The target is a bacterial histidine kinase.

Target sequence: MATAAEKKTITKKLLQELRNRCRDHYNVVADGTMPEAVDVRETNQKLEELVLLLDGKAKWDDAKTSD

Starting minibinder: MSKEEFDRKLIELIEKISEEIEKMKDPGKKAFVIIGRSQLITLLNLHEKKGVSQKVILFMVKVLAENLAKVSDKGYKIAENFLKEV

Modelled complex:
Amino acid sequence: MATAAEKKTITKKLLQELRNRCRDHYNVVADGTMPEAVDVRETNQKLEELVLLLDGKAKWDDAKTSD
Amino acid sequence: MSKEEFDRKLIELIEKISEEIEKMKDPGKKAFVIIGRSQLITLLNLHEKKGVSQKVILFMVKVLAENLAKVSDKGYKIAENFLKEV
Repeated sequence: MATAAEKKTITKKLLQELRNRCRDHYNVVADGTMPEAVDVRETNQKLEELVLLLDGKAKWDDAKTSD
Repeated sequence: MSKEEFDRKLIELIEKISEEIEKMKDPGKKAFVIIGRSQLITLLNLHEKKGVSQKVILFMVKVLAENLAKVSDKGYKIAENFLKEV
């Protein structure tokens, strides 16, 4: 079972990953192109993962092992 | 806020973003705002279908609003007004 400290670490990591993915999308758009559909879908999947963890609907233990 | 009123306001947010997208002429900025809308739709589905709390939805709307500000002042204002109303 994940501790409170582990949950905070995972949350910060997922938020940073989400911010990095959005920054990449912005940079692709700023360079005059389009992000690939699969890359946008993966970003939305990461969003869903983080939301479900924060709301207590997904297991933190699964998120720990996928790090 | 009641679940019904929150749902209505979130749907209104998505609709207003969609209206702004239709007015946008820069294809790159338009594409980025479309991506942001898909994220808002994901949040709506999580709330409606998975029962995700209003607090978590609002936190994520704030995160997404900051990203929208990079390409659309009007898109940011639409999200900011939503956050003030709920």

Every structure and binding effect described here is predicted by computation, not measured.

## Mutant 1: L43G

In the binder's second helix, L43 rests against target L47. What happens when glycine replaces it?

Result: Predicted binding is greatly reduced, and no reliable complex emerges. Glycine probably both empties a hydrophobic contact and loosens the helix. The starting design remains the incumbent, the best so far.

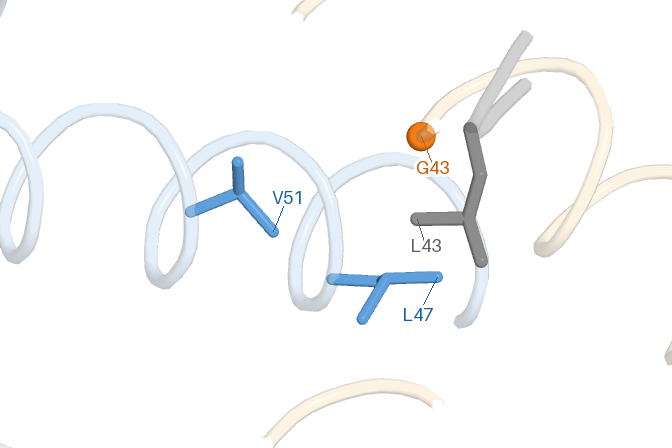
L43G beside target L47 and V51, with the old side chain gray, the new residue orange and target residues blue. The close-ups each come from a single predicted structure, whose polar contacts are dashed; a bond that most other predictions lack is treated as absent in the text.

## Mutant 2: M60L

The binder's M60, in helix 3, touches target L50 and V51. How does leucine compare?

Result: Predicted binding is essentially unchanged, so the incumbent stays. Leucine keeps target V51 and trades L50 for L47, apparently an even hydrophobic exchange.

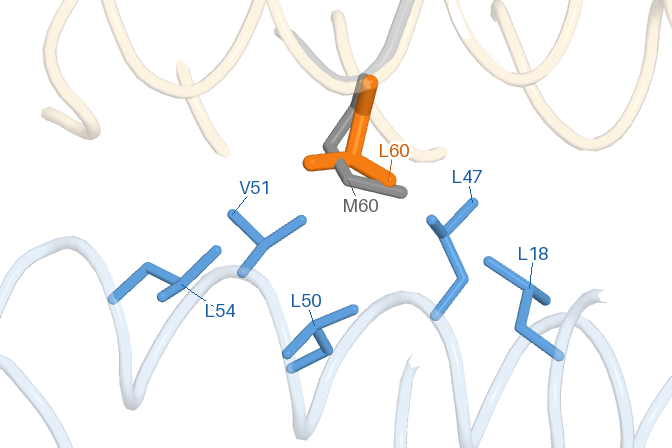
M60L with target L18, L47, L50, V51 and L54.

## Mutant 3: G28L, Q39M, A69G

In binder helix 2, G28 grazes target V29 and Q39 meets target L47; A69, in helix 3, has no steady partner. What do these changes do together?

Result: The mutant ranks better and becomes the incumbent. L28 reaches target Y26, V29 and A30, while M39 spans target C22, T43 and L47. Binder T42 gains a hydrogen bond to target N44, and G69 stays unengaged. Broader packing may explain the gain, but this mutant cannot apportion credit.

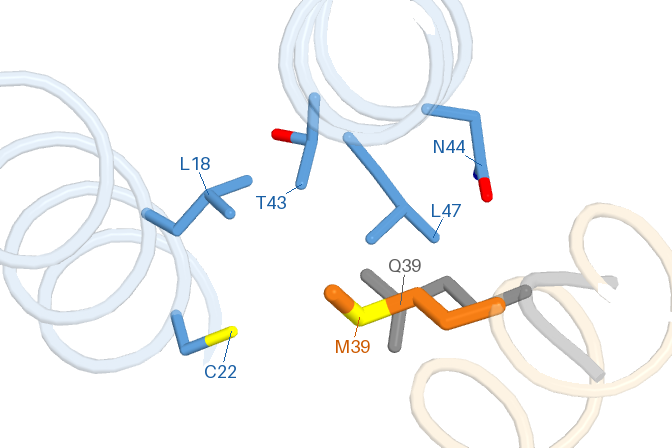
Q39M with target L18, C22, T43, N44 and L47.

## Mutant 4: Q54E

Binder Q54, in helix 3, makes no lasting target contact. Does a negative charge matter here?

Result: The mutant ranks about the same and is not kept. Glutamate also finds no partner, which probably explains the indifference.

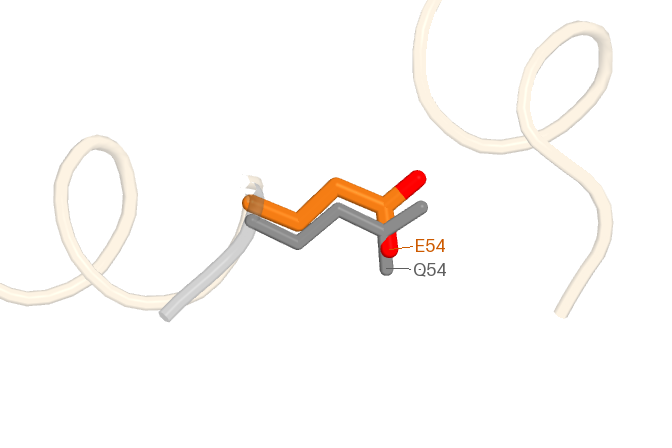
Q54E, with no target residue near enough to draw.

## Mutant 5: P27K, T42K, L46S

Along binder helix 2, P27 brushes target V29, T42 engages target N44 and L47, and L46 covers target E48, V51 and L52. How do two lysines and a serine fare?

Result: They are predicted to diminish binding sharply and are dropped. No dependable pose remains. Lysine may disrupt threonine's hydrogen bond, and serine may sacrifice leucine's packing, but their effects are not separated.

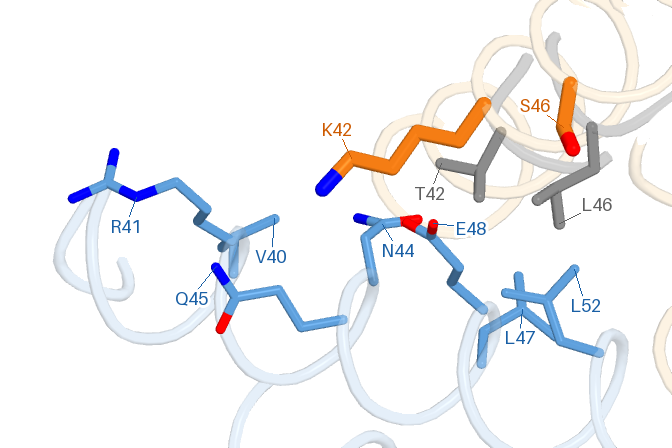
T42K and L46S, overlaid on the incumbent's pose, with target V40, R41, N44, Q45, L47, E48 and L52.

## Mutant 6: P27I

What if only the binder's P27, which hardly reaches target V29, changes, this time to isoleucine?

Result: The mutant comes out behind in the prediction, so proline stays. Isoleucine has no steady target contact, and so slight a difference in contacts does not explain the loss.

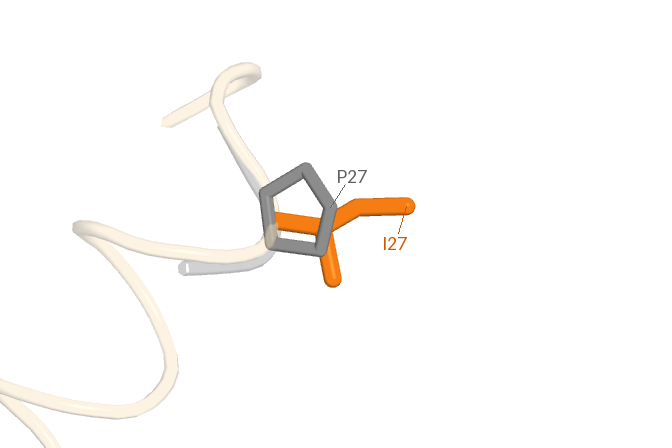
P27I, with no target residue within drawing range.

## Mutant 7: L43Q

Binder L43 leans on target L47. Can glutamine, similar in size but polar, do the same job?

Result: The mutant ranks far worse, has no trustworthy pose and is discarded. Taken with glycine, this suggests that the position needs hydrophobic bulk.

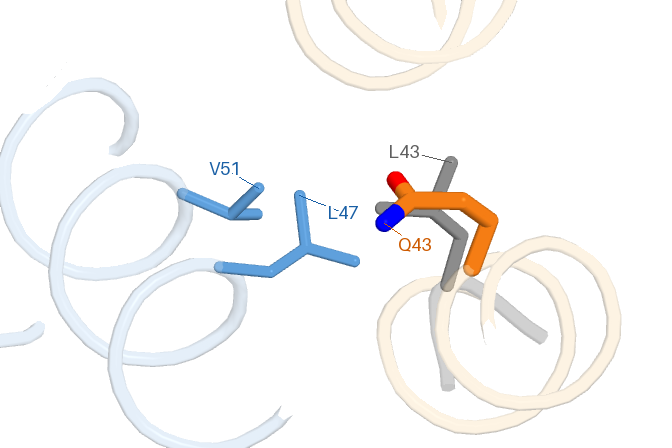
L43Q with target L47 and V51.

## Mutant 8: S38I, M60I, V71H

S38, in binder helix 2, hydrogen-bonds to target N44. In helix 3, M60 meets target L50 and V51, and V71 meets target Y26. What follows from changing them all?

Result: Affinity is expected to fall steeply, and the incumbent stands. The complex cannot be placed reliably. A lost hydroxyl, an awkwardly branched isoleucine or a more polar histidine could each contribute.

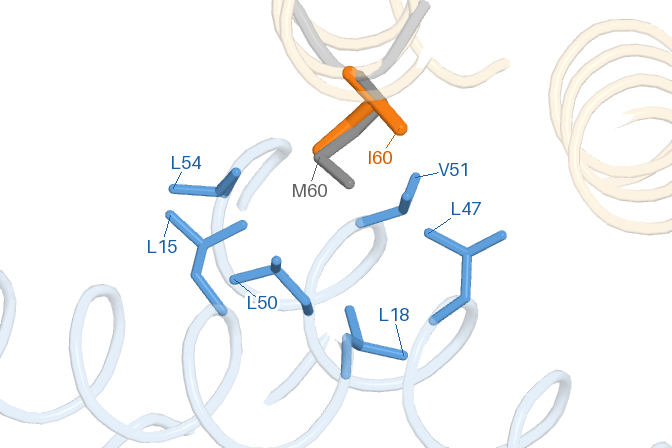
M60I with target L15, L18, L47, L50, V51 and L54.

## Mutant 9: G51Y

G51, in the loop between binder helices 2 and 3, skims target D55 and K57. What does tyrosine do there?

Result: Predicted binding is greatly reduced, with no convincing pose, so glycine remains. The turn may require a backbone shape that glycine adopts more easily, or may lack room for a ring.

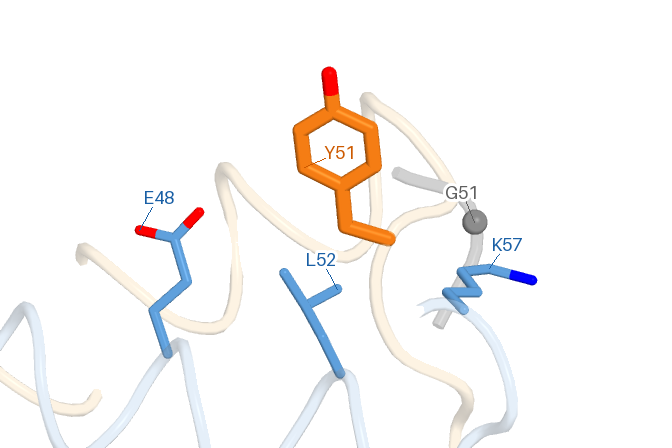
G51Y, overlaid on the incumbent's pose, with target E48, L52 and K57.

## Mutant 10: M39I

Binder M39 lies against target C22, T43 and L47. Is isoleucine, also hydrophobic, interchangeable with it?

Result: The mutant comes out far behind in the prediction and is set aside without a reliable pose. Methionine's long, flexible chain probably fits where a shorter one, branched near the backbone, cannot.

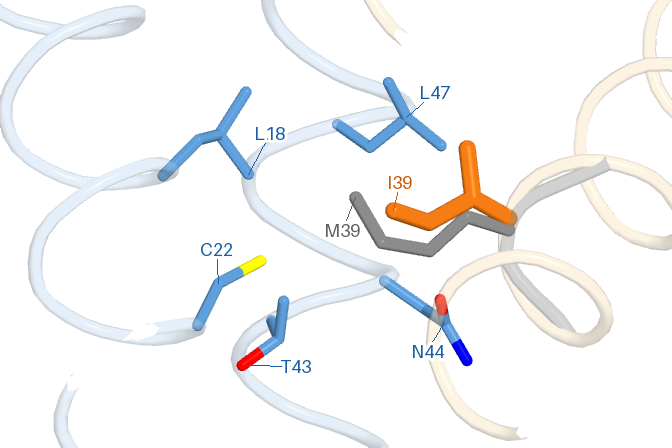
M39I with target L18, C22, T43, N44 and L47.

## Mutant 11: V56L

In binder helix 3, V56 sits against target V51, L54 and D55. What does an extra carbon bring?

Result: The change is expected to reduce affinity and is not kept. Leucine retains those partners, but binder F59 loses target L54 and binder M60 loses target L50. The larger side chain seems to prop its neighbors away.

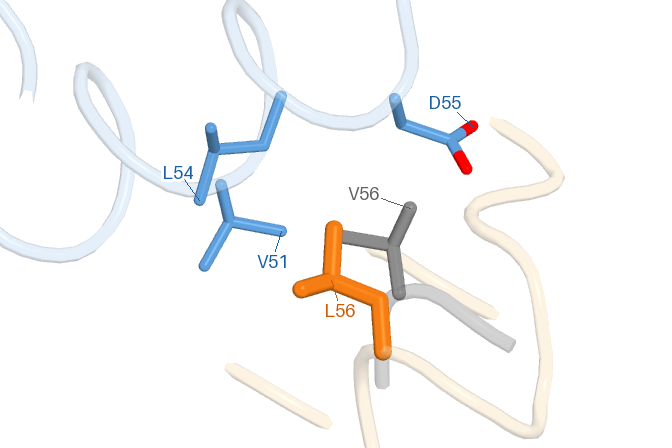
V56L with target V51, L54 and D55.

## Mutant 12: L28G

The binder's L28 touches target Y26, V29 and A30. What happens on returning to the original glycine?

Result: Predicted binding is improved, making this the incumbent. G28 only grazes target V29, so the contacts do not explain the gain. Mutant 3 apparently advanced despite its leucine.

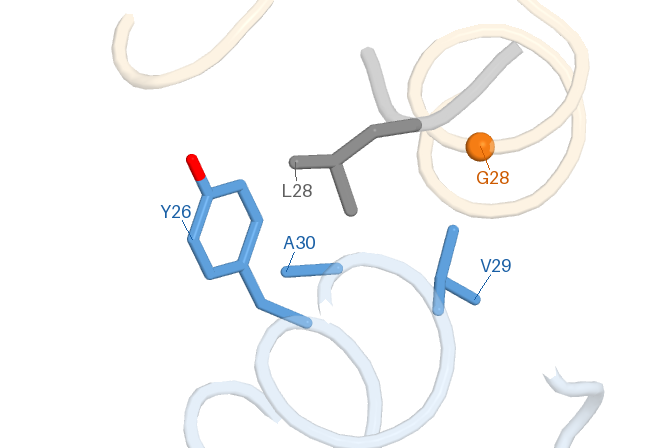
L28G with target Y26, V29 and A30.

## Mutant 13: T42Y

Binder T42 hydrogen-bonds to target N44 and touches L47. How does tyrosine, with its hydroxyl on a large ring, compare?

Result: It ranks far worse, and threonine stays. Tyrosine contacts target N44, L47 and E48 and hydrogen-bonds to E48, but neither it nor binder S38 now bonds to target N44. The ring probably disrupts a close polar fit.

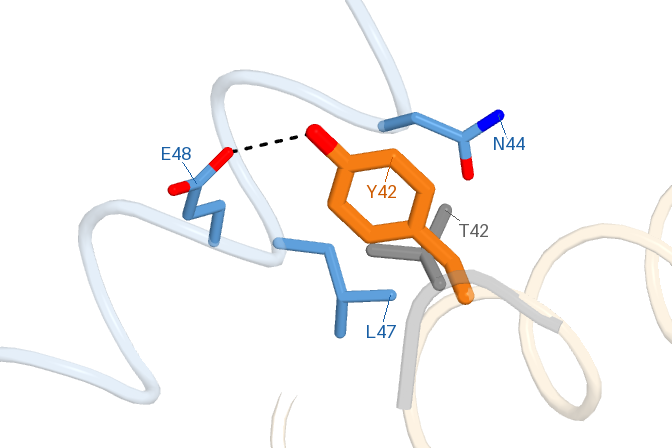
T42Y with target N44, L47 and E48.

## Mutant 14: M39Q

Binder M39 still spans target C22, T43 and L47. What does restoring glutamine do?

Result: The reversal is predicted to diminish binding, so methionine is retained. Glutamine touches only target L47, and binder T42 loses its hydrogen bond to target N44. This isolates a benefit of methionine, likely its wider nonpolar reach and support of that bond.

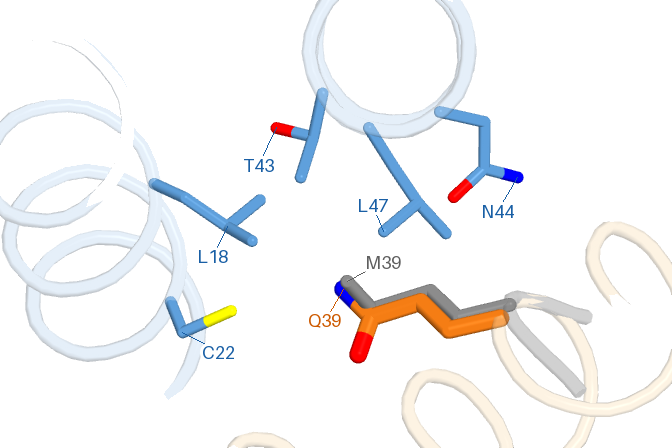
M39Q with target L18, C22, T43, N44 and L47.

## Mutant 15: H47F, N67E

H47, in binder helix 2, has no steady target partner, and N67, in helix 3, just brushes target C22. What comes of phenylalanine and glutamate?

Result: The pair is expected to enhance affinity and joins the incumbent. E67 forms a salt bridge with target R19 and rests on C22, while binder I35 gains target P35. Charge pairing is a plausible cause, though F47, still without a steady target contact, could act indirectly.

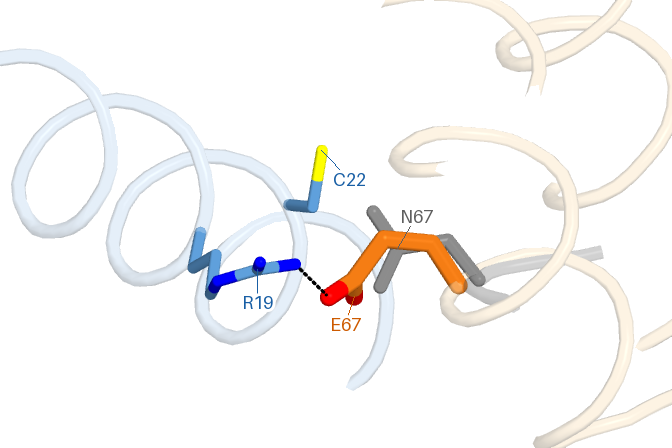
N67E with target R19 and C22.

## Mutant 16: L68F

In binder helix 3, L68 makes no consistent target contact. Does an aromatic ring make a difference?

Result: The mutant comes out ahead in the prediction and becomes the incumbent. F68 reaches target C22. Binder F32 gains target H25, and E67 adds packing on target R19 and a salbridge to R23, although binder A31 loses target V29. The ring may fill a gap and settle its neighbors.

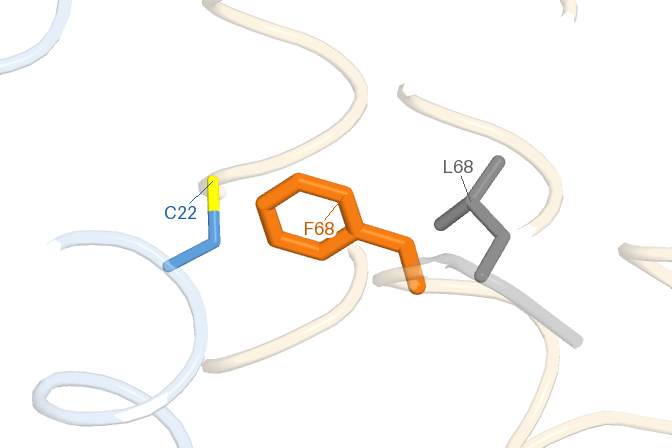
L68F with target C22.

## Mutant 17: E66D, E67S, F68D

In binder helix 3, E66 pairs with target R19, E67 bridges target R19 and R23, and both E67 and F68 touch target C22. How do shorter polar side chains fare?

Result: Predicted binding is greatly reduced, and the incumbent holds. Neither aspartate keeps a steady contact, and S67 scarcely reaches target R19. Binder A31 regains target V29, but F32 loses target H25 and M39 loses target L18 and T43. Negative charge seems insufficient without reach and packing, though no single change can be blamed.

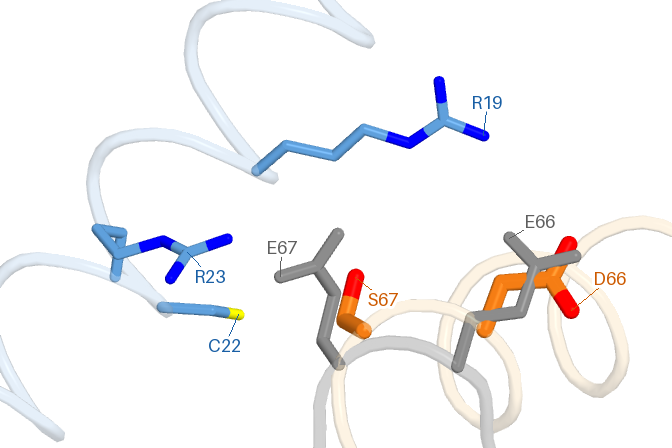
E67S and E66D with target R19, C22 and R23.

## What the target wants

The best design is mutant 16, which carries Q39M, H47F, N67E, L68F and A69G and ranks far better than the start.

Final sequence: MSKEEFDRKLIELIEKISEEIEKMKDPGKKAFVIIGRSMLITLLNLFEKKGVSQKVILFMVKVLAEEFGKVSDKGYKIAENFLKEV

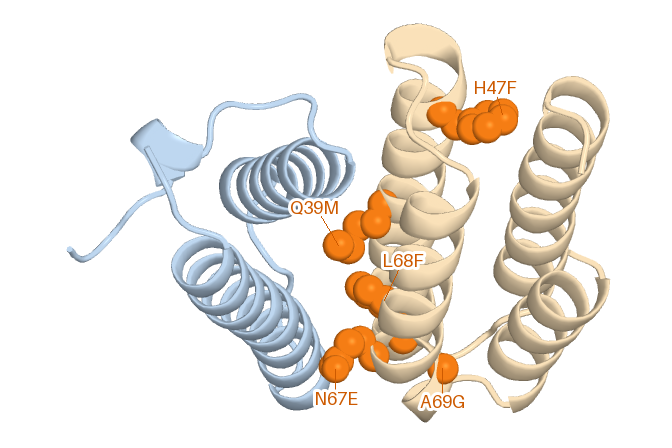
The final complex, with the target pale blue, the binder pale orange and side chains that differ from the start as orange spheres.

The predictions favor hydrophobic coverage around target L47 and V51: flexible methionine at binder position 39, leucine at 43, compact valine at 56, and methionine or leucine at 60. Binder F32, I35, L46, F59 and V71 extend the modelled packing, though none is tested alone.

They also favor small hydroxyl side chains at binder 38 and 42 for target N44, long acidic ones at 66 and 67 for target R19 and R23, and phenylalanine at 68 against target C22. The evidence for 38, 66 and 67 rests on contacts and combined changes.

In the binder, the predictions discourage glycine or glutamine at 43, isoleucine or glutamine at 39, isoleucine in place of P27, extra bulk at 28, 42, 51 or 56, and shortening 66 through 68 together. A side chain that touches more of the target does not necessarily improve predicted binding.